Designing a nanobody against a bacterial DUF309 protein

The target is a bacterial DUF309 domain-containing protein: MREDTEHLEVAYREGLRLFNAGHYWHAHEQWEYCWLRVEGEAATFYKAIIQTAAALVKWQQGNRRGLALNWAKSRQRLLSLPRHYQGLDLVKLRQAMDALDDGASEAPPVLMVVQ

The starting binder is a nanobody: QVQLVESGGGLVQAGGSLRLSCAASGRTDRLLAMGWFRQAQGKEREFVATIGVITDFEYYTNSVKGRFTISRDDATNTVYLQMNSLKPEDTAIYYCAALAAGKDPNIYRPESYNYWGQGTQVTVSS

Co-folded model of the target and the binder:
Amino acid sequence: MREDTEHLEVAYREGLRLFNAGHYWHAHEQWEYCWLRVEGEAATFYKAIIQTAAALVKWQQGNRRGLALNWAKSRQRLLSLPRHYQGLDLVKLRQAMDALDDGASEAPPVLMVVQ
Amino acid sequence: QVQLVESGGGLVQAGGSLRLSCAASGRTDRLLAMGWFRQAQGKEREFVATIGVITDFEYYTNSVKGRFTISRDDATNTVYLQMNSLKPEDTAIYYCAALAAGKDPNIYRPESYNYWGQGTQVTVSS
């Protein structure tokens, strides 16, 4: 039987894998599982990456307004967190998403966890 | 811990429109989804529509797609159901519901929802 902590880590990592594969809708489902089970700063973090994934779903649909609205919410939450959180560089994430939102880039972010 | 207050039900002729509202208050910072279920006389409560509070993703049962629109106002924690092209088979008590927690949250199942409004009657006459 798996412990709740193991299930959280599995869902977090599966969300990262799905996100990096461009499966943003499915990534957000994994992270909503996590969000329901955490509090405080962790809850802010999961809400932010869920909203990043939602922005990218809108981007894949060609919905640039949906991208901008969801990213704006996520961006504010990411600013309230330390630069490095749960192995991610949140400054690099914000930079990649800002470039995508501004139209300066067509490359979505890749989330790399530092071991 | 979360209170849901519904409004907007009533009597309308077939082909008409109604807009339901549901305001959430209390500890709303952990809500994942808010939506609507309905129960016609003699039937089980069934899913109508739900909106993801974090994502604003919209989900509909097939029979209402293209006729009903769910929306959310983040500032007021209020969810709306715009019901257009109403049919007599839409007659039911409509319940607002909110999902905050659960081992296996399924937005389509009423058992996954933690909080419920008291319901508002929608009657569509032919």
């Amino acid at each position: 039987m798996r412990e709740d902590t193991e299930h959280l880590e599995v869902a977090y990592r599966e969300g990262l894998r799905l996100f990096n594969a461009g499966h943003y809708w499915h990534a957000h489902e994994q992270w909503e599982y996590c969000w329901l089970r955490v509090e405080g700063e962790a809850a802010t973090f999961y809400k932010a990456i869920i909203q990043t994934a939602a922005a990218l779903v809108k981007w894949q649909q060609g919905n640039r307004r949906g991208l901008a609205l969801n990213w704006a919410k996520s961006r504010q939450r990411l600013l309230s967190l330390p630069r490095h959180y749960q192995g991610l560089d949140l400054v690099k994430l914000r930079q990649a998403m800002d470039a995508l939102d501004d139209g300066a880039s067509e490359a979505p972010p890749v989330l790399m966890v530092v071991q | 811990q979360v209170q849901l207050v519904e409004s907007g039900g009533g009597l309308v002729q077939a082909g008409g429109s109604l807009r339901l509202s549901c305001a959430a208050s209390g500890r709303t910072d952990r809500l994942l989804a808010m939506g609507w279920f309905r129960q016609a006389q003699g039937k089980e409560r069934e899913f109508v529509a739900t909106i993801g509070v974090i994502t604003d993703f919209e989900y509909y049962t097939n029979s209402v797609k293209g006729r009903f629109t769910i929306s959310r106002d983040d500032a007021t924690n209020t969810v709306y159901l715009q019901m257009n092209s109403l049919k007599p088979e839409d007659t039911a008590i409509y319940y607002c519901a909110a999902l905050a927690a659960g081992k296996d949250p399924n937005i389509y199942r009423p058992e996954s929802y933690n909080y419920w409004g008291q319901g508002t009657q929608v009657t569509v006459s032919s």

The site lies on the target's helices. Trp25, His28, Ala54 and Val57 form one patch and Trp35, Leu36 and Ile50 another, among charged residues such as Glu32, Arg37, Lys47 and Lys73. The nanobody reaches them with all three loops, CDR1, CDR2 and CDR3. Numbering is sequential along each chain and follows no antibody scheme.

All structures and outcomes here are computed predictions, not measurements. Each design is made from, and compared with, the best so far, called the parent.

The first design makes G52K and F57L in CDR2. Binder Gly52 has no steady contact, while Phe57 rests against target Trp25, His28, Ala54 and Val57. The pair is predicted to be helpful and gives a new parent. Leu57 keeps the same partners, Lys52 forms a salt bridge with target Glu32, and binder Tyr59 gains hydrogen bonds to target Trp25, His28 and Glu29. Both the charge pairing and the fit of leucine may contribute.

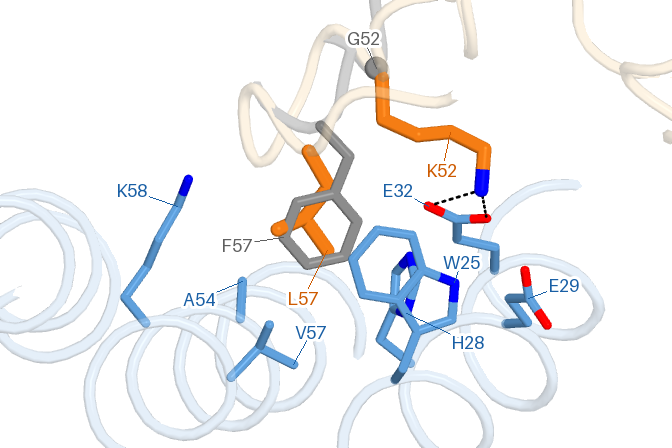
G52K and F57L, with old side chains in gray, new ones in orange, and target residues, including Trp25, His28 and Glu32, in blue. Here and below, any dashes link polar atoms that lie close in one sampled model; the discussion ignores those that don't recur across predictions.

Next, T55D replaces binder Thr55, which lies against target Ile50 and Ala54. It is predicted to be very harmful, and the binder can no longer be placed reliably. A likely reason is the cost of stripping water from a carboxylate beside nonpolar side chains.

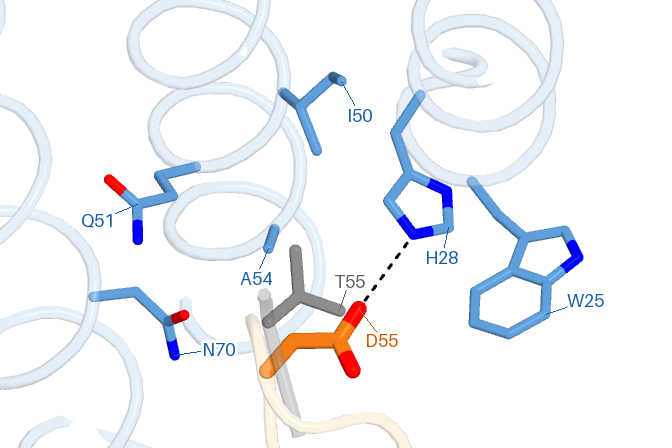
T55D with target Ile50, Ala54 and Asn70.

K52G and Y59P change binder Lys52, paired with target Glu32, and binder Tyr59, hydrogen-bonded to target Trp25, His28 and Glu29. Together they are predicted to be very harmful, leaving no dependable model of the complex. Neither replacement can make those side-chain bonds, and proline may also distort the backbone.

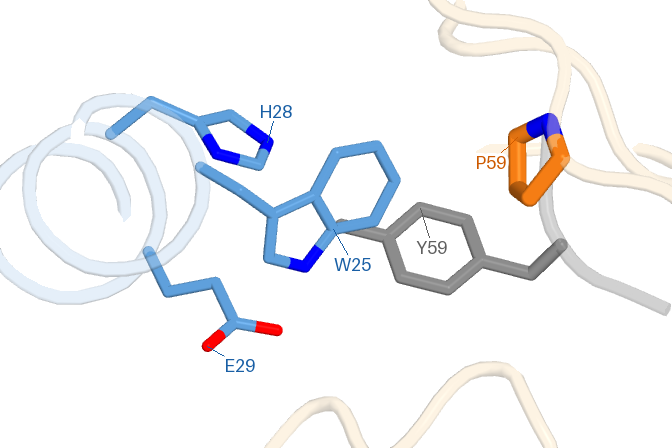
Y59P with target Trp25, His28 and Glu29.

L32P and L57S alter two binder leucines. Leu32, in CDR1, touches target Glu32, Trp35 and Leu36, and Leu57 covers the target's Trp25 patch. The predicted effect is very harmful, and the binding arrangement becomes uncertain. Packing probably suffers at both patches, though proline could also bend the loop.

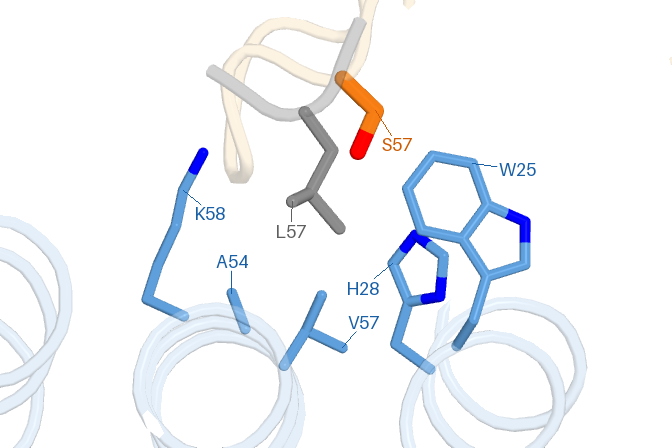
L57S with target Trp25, His28, Ala54 and Val57.

Now consider R30I with I54N. Binder Arg30, in CDR1, hydrogen-bonds to the target backbone at Trp35, Leu36 and Val38, while Ile54, in CDR2, meets target Trp35, Lys47 and Gln51. This combination is predicted to be harmful. Ile30 has no steady contact, and Asn54 keeps Lys47 and a backbone hydrogen bond to Gln51 but leaves Trp35. Either loss could explain the result.

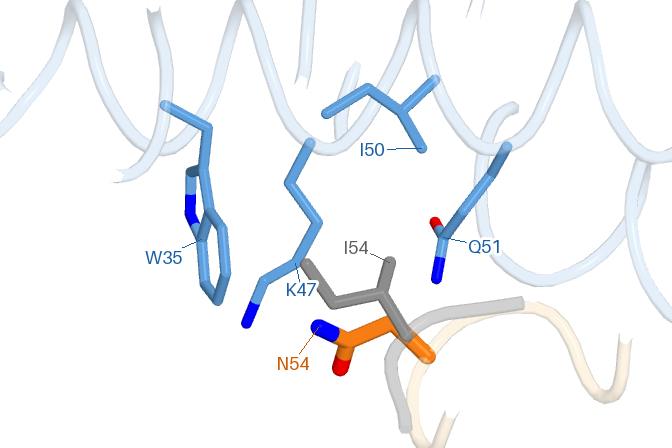
I54N with target Trp35, Lys47 and Gln51.

Y59W, alone, exchanges the binder tyrosine that bonds to target Trp25, His28 and Glu29. It is predicted to be harmful. Trp59 makes no lasting contact, which suggests that an aromatic ring is not enough and that tyrosine's size and hydroxyl suit this polar edge.

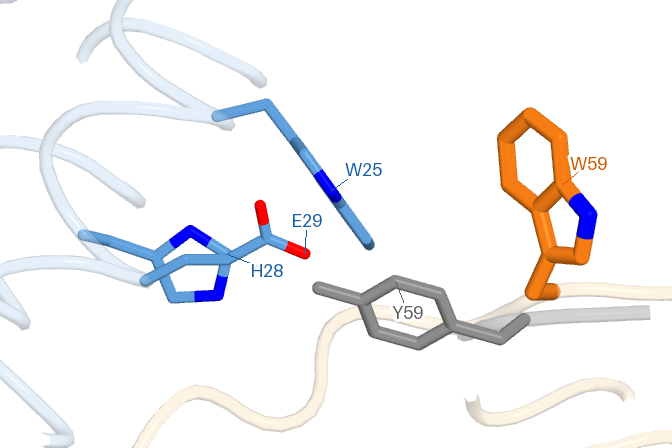
Y59W with target Trp25, His28 and Glu29.

I54L comes with G102V. Binder Ile54 contacts target Trp35, Lys47 and Gln51, while Gly102, in CDR3, only grazes target Leu36. The pair is predicted to be very helpful, and both mutations pass into the parent. Leu54 adds target Ile50 to those contacts, whereas Val102 still only grazes Leu36. Elsewhere, binder Thr55 gains a backbone hydrogen bond to target Asn70, and binder Asp104 a salt bridge with target Arg37, although a few other contacts lapse. Leucine branches farther from the backbone than isoleucine and may fit better, but valine could also help by restraining CDR3.

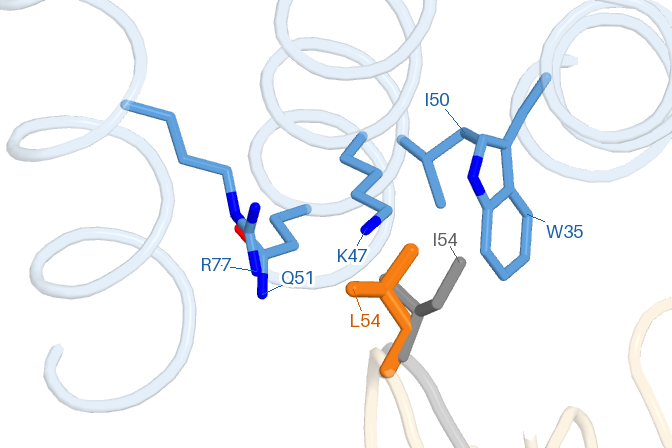
I54L with target Trp35, Lys47, Ile50 and Gln51.

D56R and D104S replace two binder aspartates. Asp56 just brushes target Lys58, and Asp104 pairs with target Arg37. The change is predicted to be very harmful. Arg56 sits near the like charge of target Lys73, and Ser104 hardly reaches Arg37. Making the binder more positive beside these basic residues probably trades attraction for repulsion.

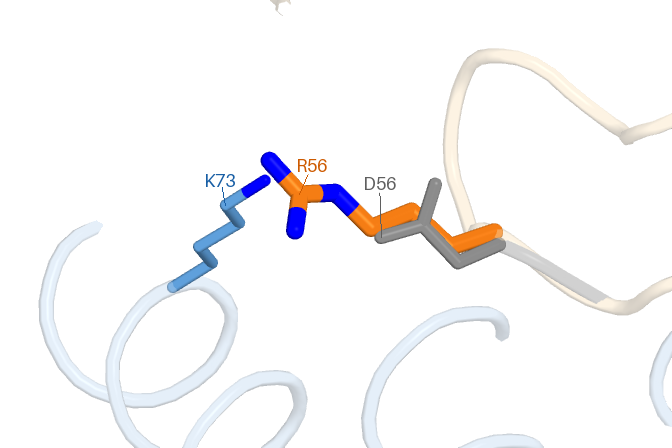
D56R with target Lys73.

L54I and L57F restore two starting residues. Binder Leu54 touches target Trp35, Lys47, Ile50 and Gln51, and Leu57 lies on the target's Trp25 patch. The reversal is predicted to be harmful. Both positions keep their partners, so their own contacts do not explain this. The hydrogen bonds from binder Thr55 to target Asn70 and from binder Tyr59 to target His28 disappear, perhaps because side-chain shape affects how the loop sits.

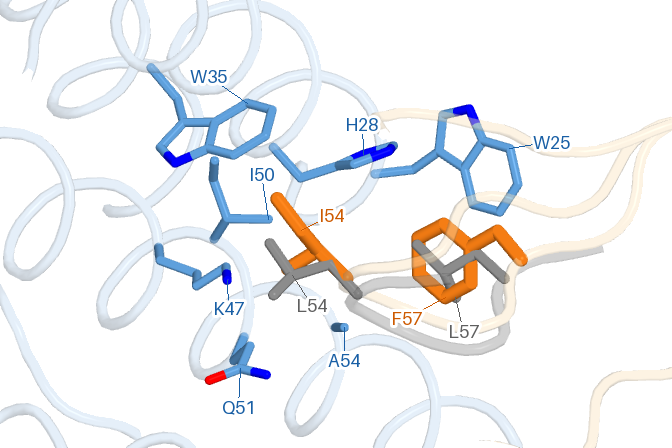
L54I and L57F with target Trp25, His28, Trp35 and Ile50.

In T55N with L57T, the residues replaced are binder Thr55, now against target Gln51, Ala54 and Asn70, and binder Leu57, against target Trp25, His28, Ala54 and Val57. These mutations are predicted to be very harmful. No reliable placement emerges, plausibly because both replacements are too polar for this surface and threonine lacks leucine's reach.

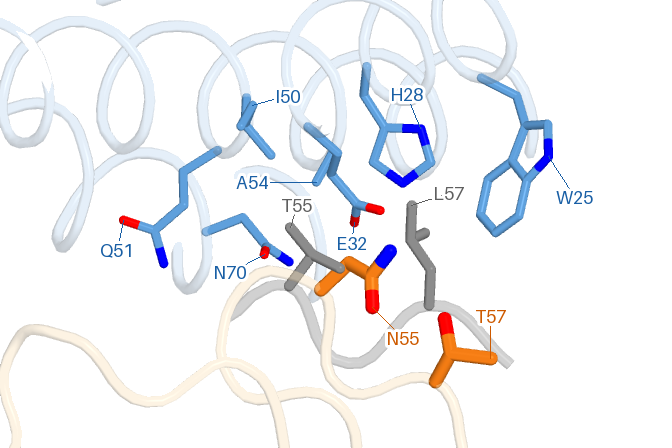
T55N and L57T with target Trp25, His28, Ala54 and Asn70.

L54D puts an acid where binder Leu54 meets target Trp35, Lys47, Ile50 and Gln51. This single mutation is predicted to be very harmful. Asp54 forms a salt bridge with Lys47 but loses Trp35 and Ile50. The charge pair apparently cannot repay the lost nonpolar packing.

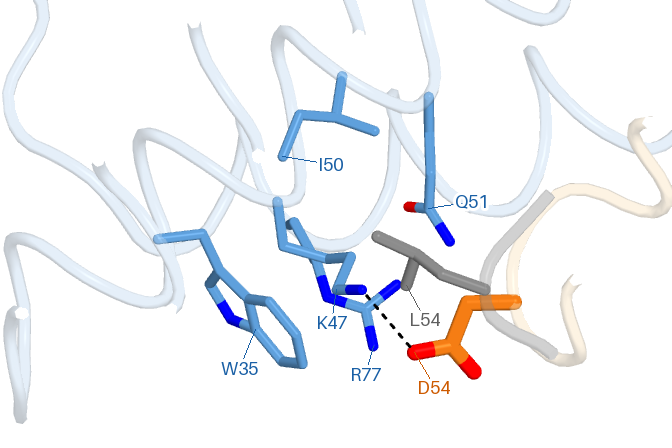
L54D with target Trp35, Lys47 and Ile50.

L54V with L57W shrinks the binder leucine beside target Trp35 and Ile50 and enlarges the one beside target Trp25. The exchange is predicted to be very harmful. Val54 no longer reaches target Lys47 or Ile50. Trp57 keeps its patch, but the binder shifts and its Tyr59 loses target Trp25 and His28. One side chain may be too short and the other too bulky.

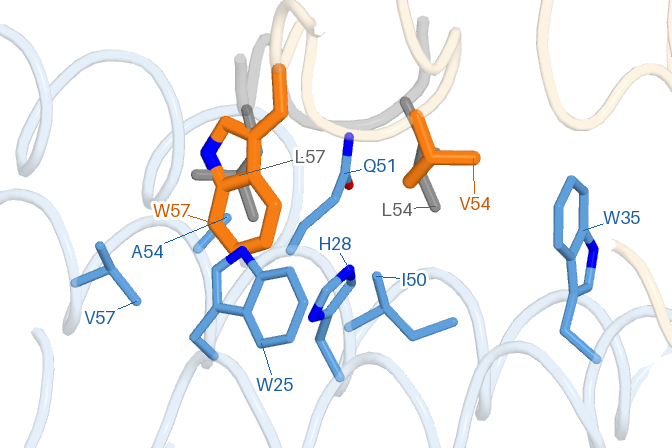
L54V and L57W with target Trp25, His28, Trp35 and Ile50.

L54H and A101M change binder Leu54, against target Trp35, Lys47, Ile50 and Gln51, and Ala101 in CDR3, which skims target Leu36. They are predicted to be harmless but bring no clear gain, so the parent stays. His54 loses Ile50, keeps Trp35 and hydrogen-bonds to Lys47, while Met101 lies against Trp35 and Leu36. Histidine may be a tolerable substitute, or methionine may offset its cost.

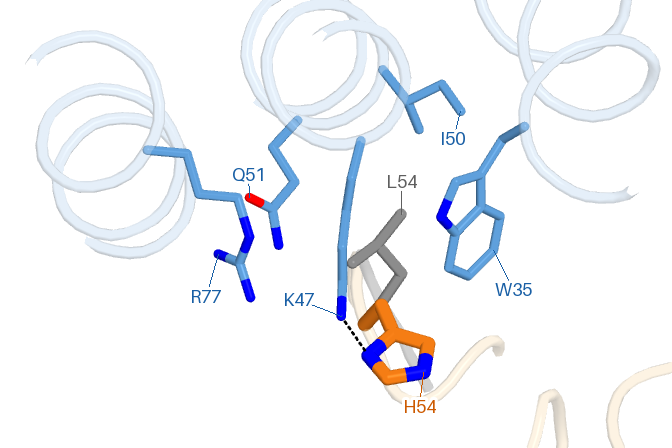
L54H with target Trp35, Lys47 and Gln51.

K52H with L57W alters the binder lysine paired with target Glu32 and the leucine on the target's Trp25 patch. The predicted effect is very harmful. His52 makes a hydrogen bond to Glu32 in place of the salt bridge. Trp57 retains the patch, but binder Tyr59 again loses target Trp25 and His28. Both designs with Trp57 share that loss, which points to crowding, although neither tests it alone.

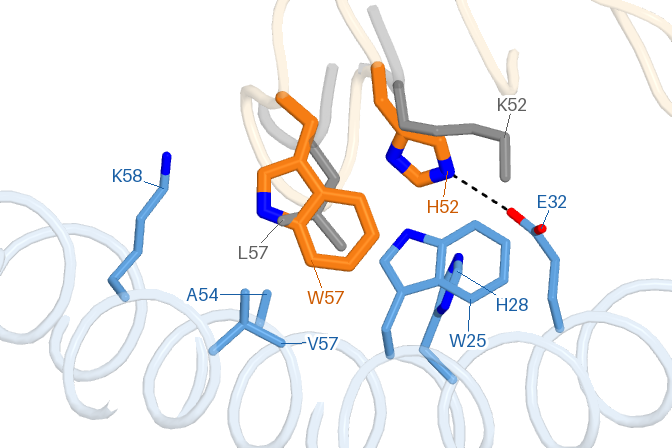
K52H and L57W with target Trp25, His28 and Glu32.

L54T and D56S introduce small hydroxyl side chains. Binder Leu54 sits by target Trp35 and Ile50, and binder Asp56 lightly touches target Lys58. The pair is predicted to be very harmful. Ser56 gains a backbone hydrogen bond to Lys58, but Thr54 reaches neither Trp35 nor Ile50, and binder Leu32 also leaves Trp35. Uncovering that tryptophan is a likely cost, and removing a negative charge may add to it.

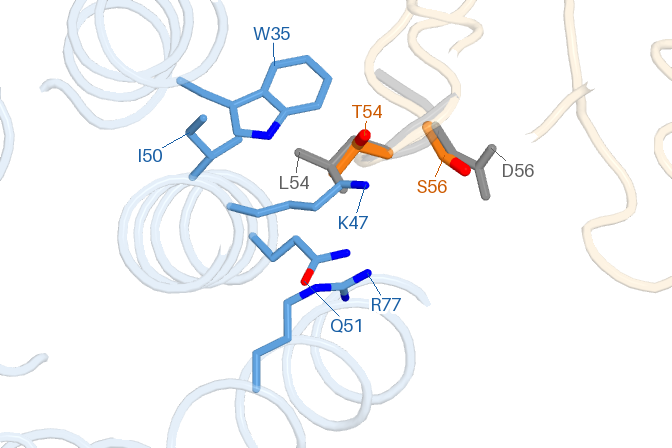
L54T and D56S with target Trp35, Lys47, Ile50 and Gln51.

L57F now appears by itself, replacing the binder leucine on target Trp25, His28, Ala54 and Val57. It is predicted to be harmful. Phe57 keeps these partners and adds target Lys58, yet binder Tyr59 loses its hydrogen bond to His28. This isolates a preference for leucine, possibly because the larger ring disturbs its neighbor.

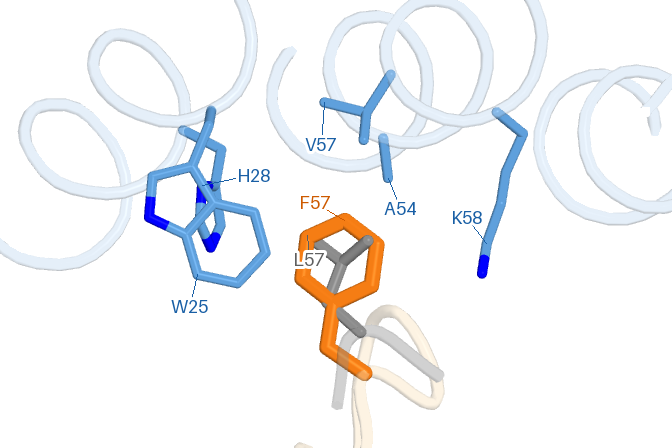
L57F with target Trp25, His28, Val57 and Lys58.

L32F changes binder Leu32, which in this parent rests on target Trp35. The mutation is predicted to be helpful and is carried forward. Phe32 spans target Glu32, Trp35 and Leu36, while binder Lys52 gains a hydrogen bond to target His28 and packing against Glu32. The broad ring probably covers this surface more fully than leucine can.

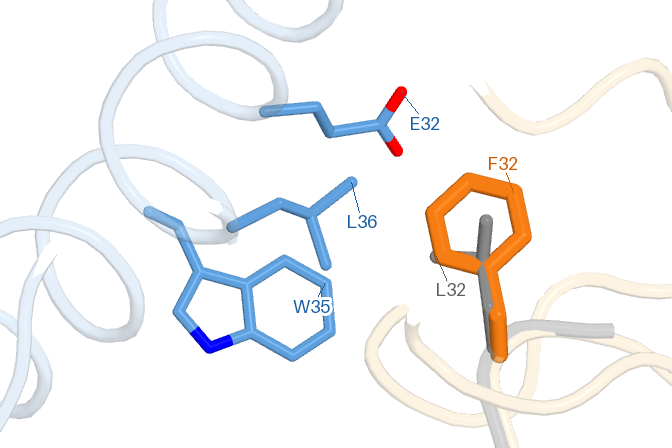
L32F with target Glu32, Trp35 and Leu36.

T55F and L57N replace binder Thr55, which touches target Ala54 and Asn70, and binder Leu57 on the target's Trp25 patch. Together they are predicted to be very harmful. Phe55 spreads onto the patch that leucine held, and Asn57 touches Trp25 and hydrogen-bonds to target His28. Binder Leu54 loses target Gln51, and binder Lys52 loses its bond to His28. Covering the same patch from another position seems to unsettle the rest of the loop.

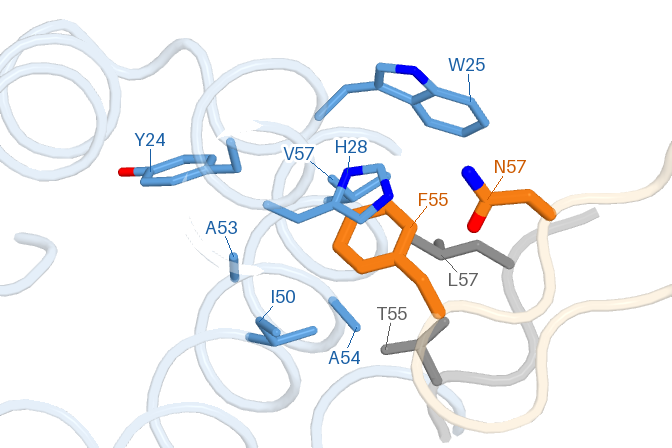
T55F and L57N with target Trp25, His28, Ala54 and Val57.

The best design overall carries L32F, G52K, I54L, F57L and G102V, a set predicted to be very helpful relative to the start. Its sequence is: QVQLVESGGGLVQAGGSLRLSCAASGRTDRLFAMGWFRQAQGKEREFVATIKVLTDLEYYTNSVKGRFTISRDDATNTVYLQMNSLKPEDTAIYYCAALAAVKDPNIYRPESYNYWGQGTQVTVSS

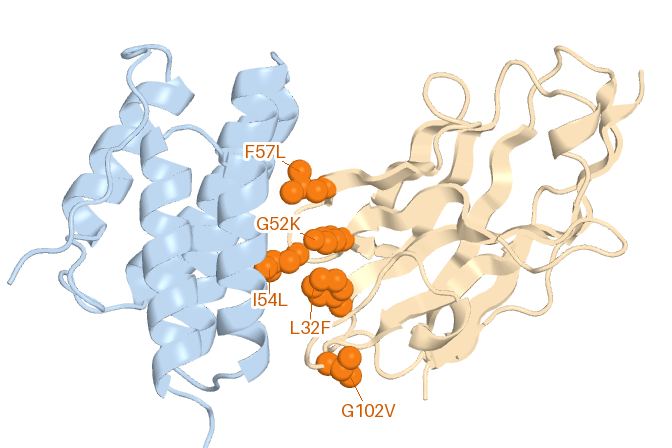
The whole final complex, with the target in pale blue, the binder in pale orange, and side chains that differ from the start as orange spheres.

The predictions favor an interface carried by CDR2, with nonpolar side chains sized to each patch. Binder Leu54 and, from CDR1, Phe32 cover target Trp35 and its surroundings, binder Leu57 covers the target's Trp25 patch, and the small Thr55 sits against target Ala54. Around this core they favor binder Tyr59 beside target Trp25, and opposite charges, with binder Lys52 facing target Glu32 and binder Asp104 facing target Arg37. Binder Val102 is retained, but its own contribution is unknown.

On the binder, the predictions argue against aspartate at 54 or 55, phenylalanine at 57 and tryptophan at 59. Less directly, because the mutations come in pairs, they also disfavor short side chains at 54, tryptophan or small polar residues at 57, proline at 32 or 59, and added positive charge near target Lys73.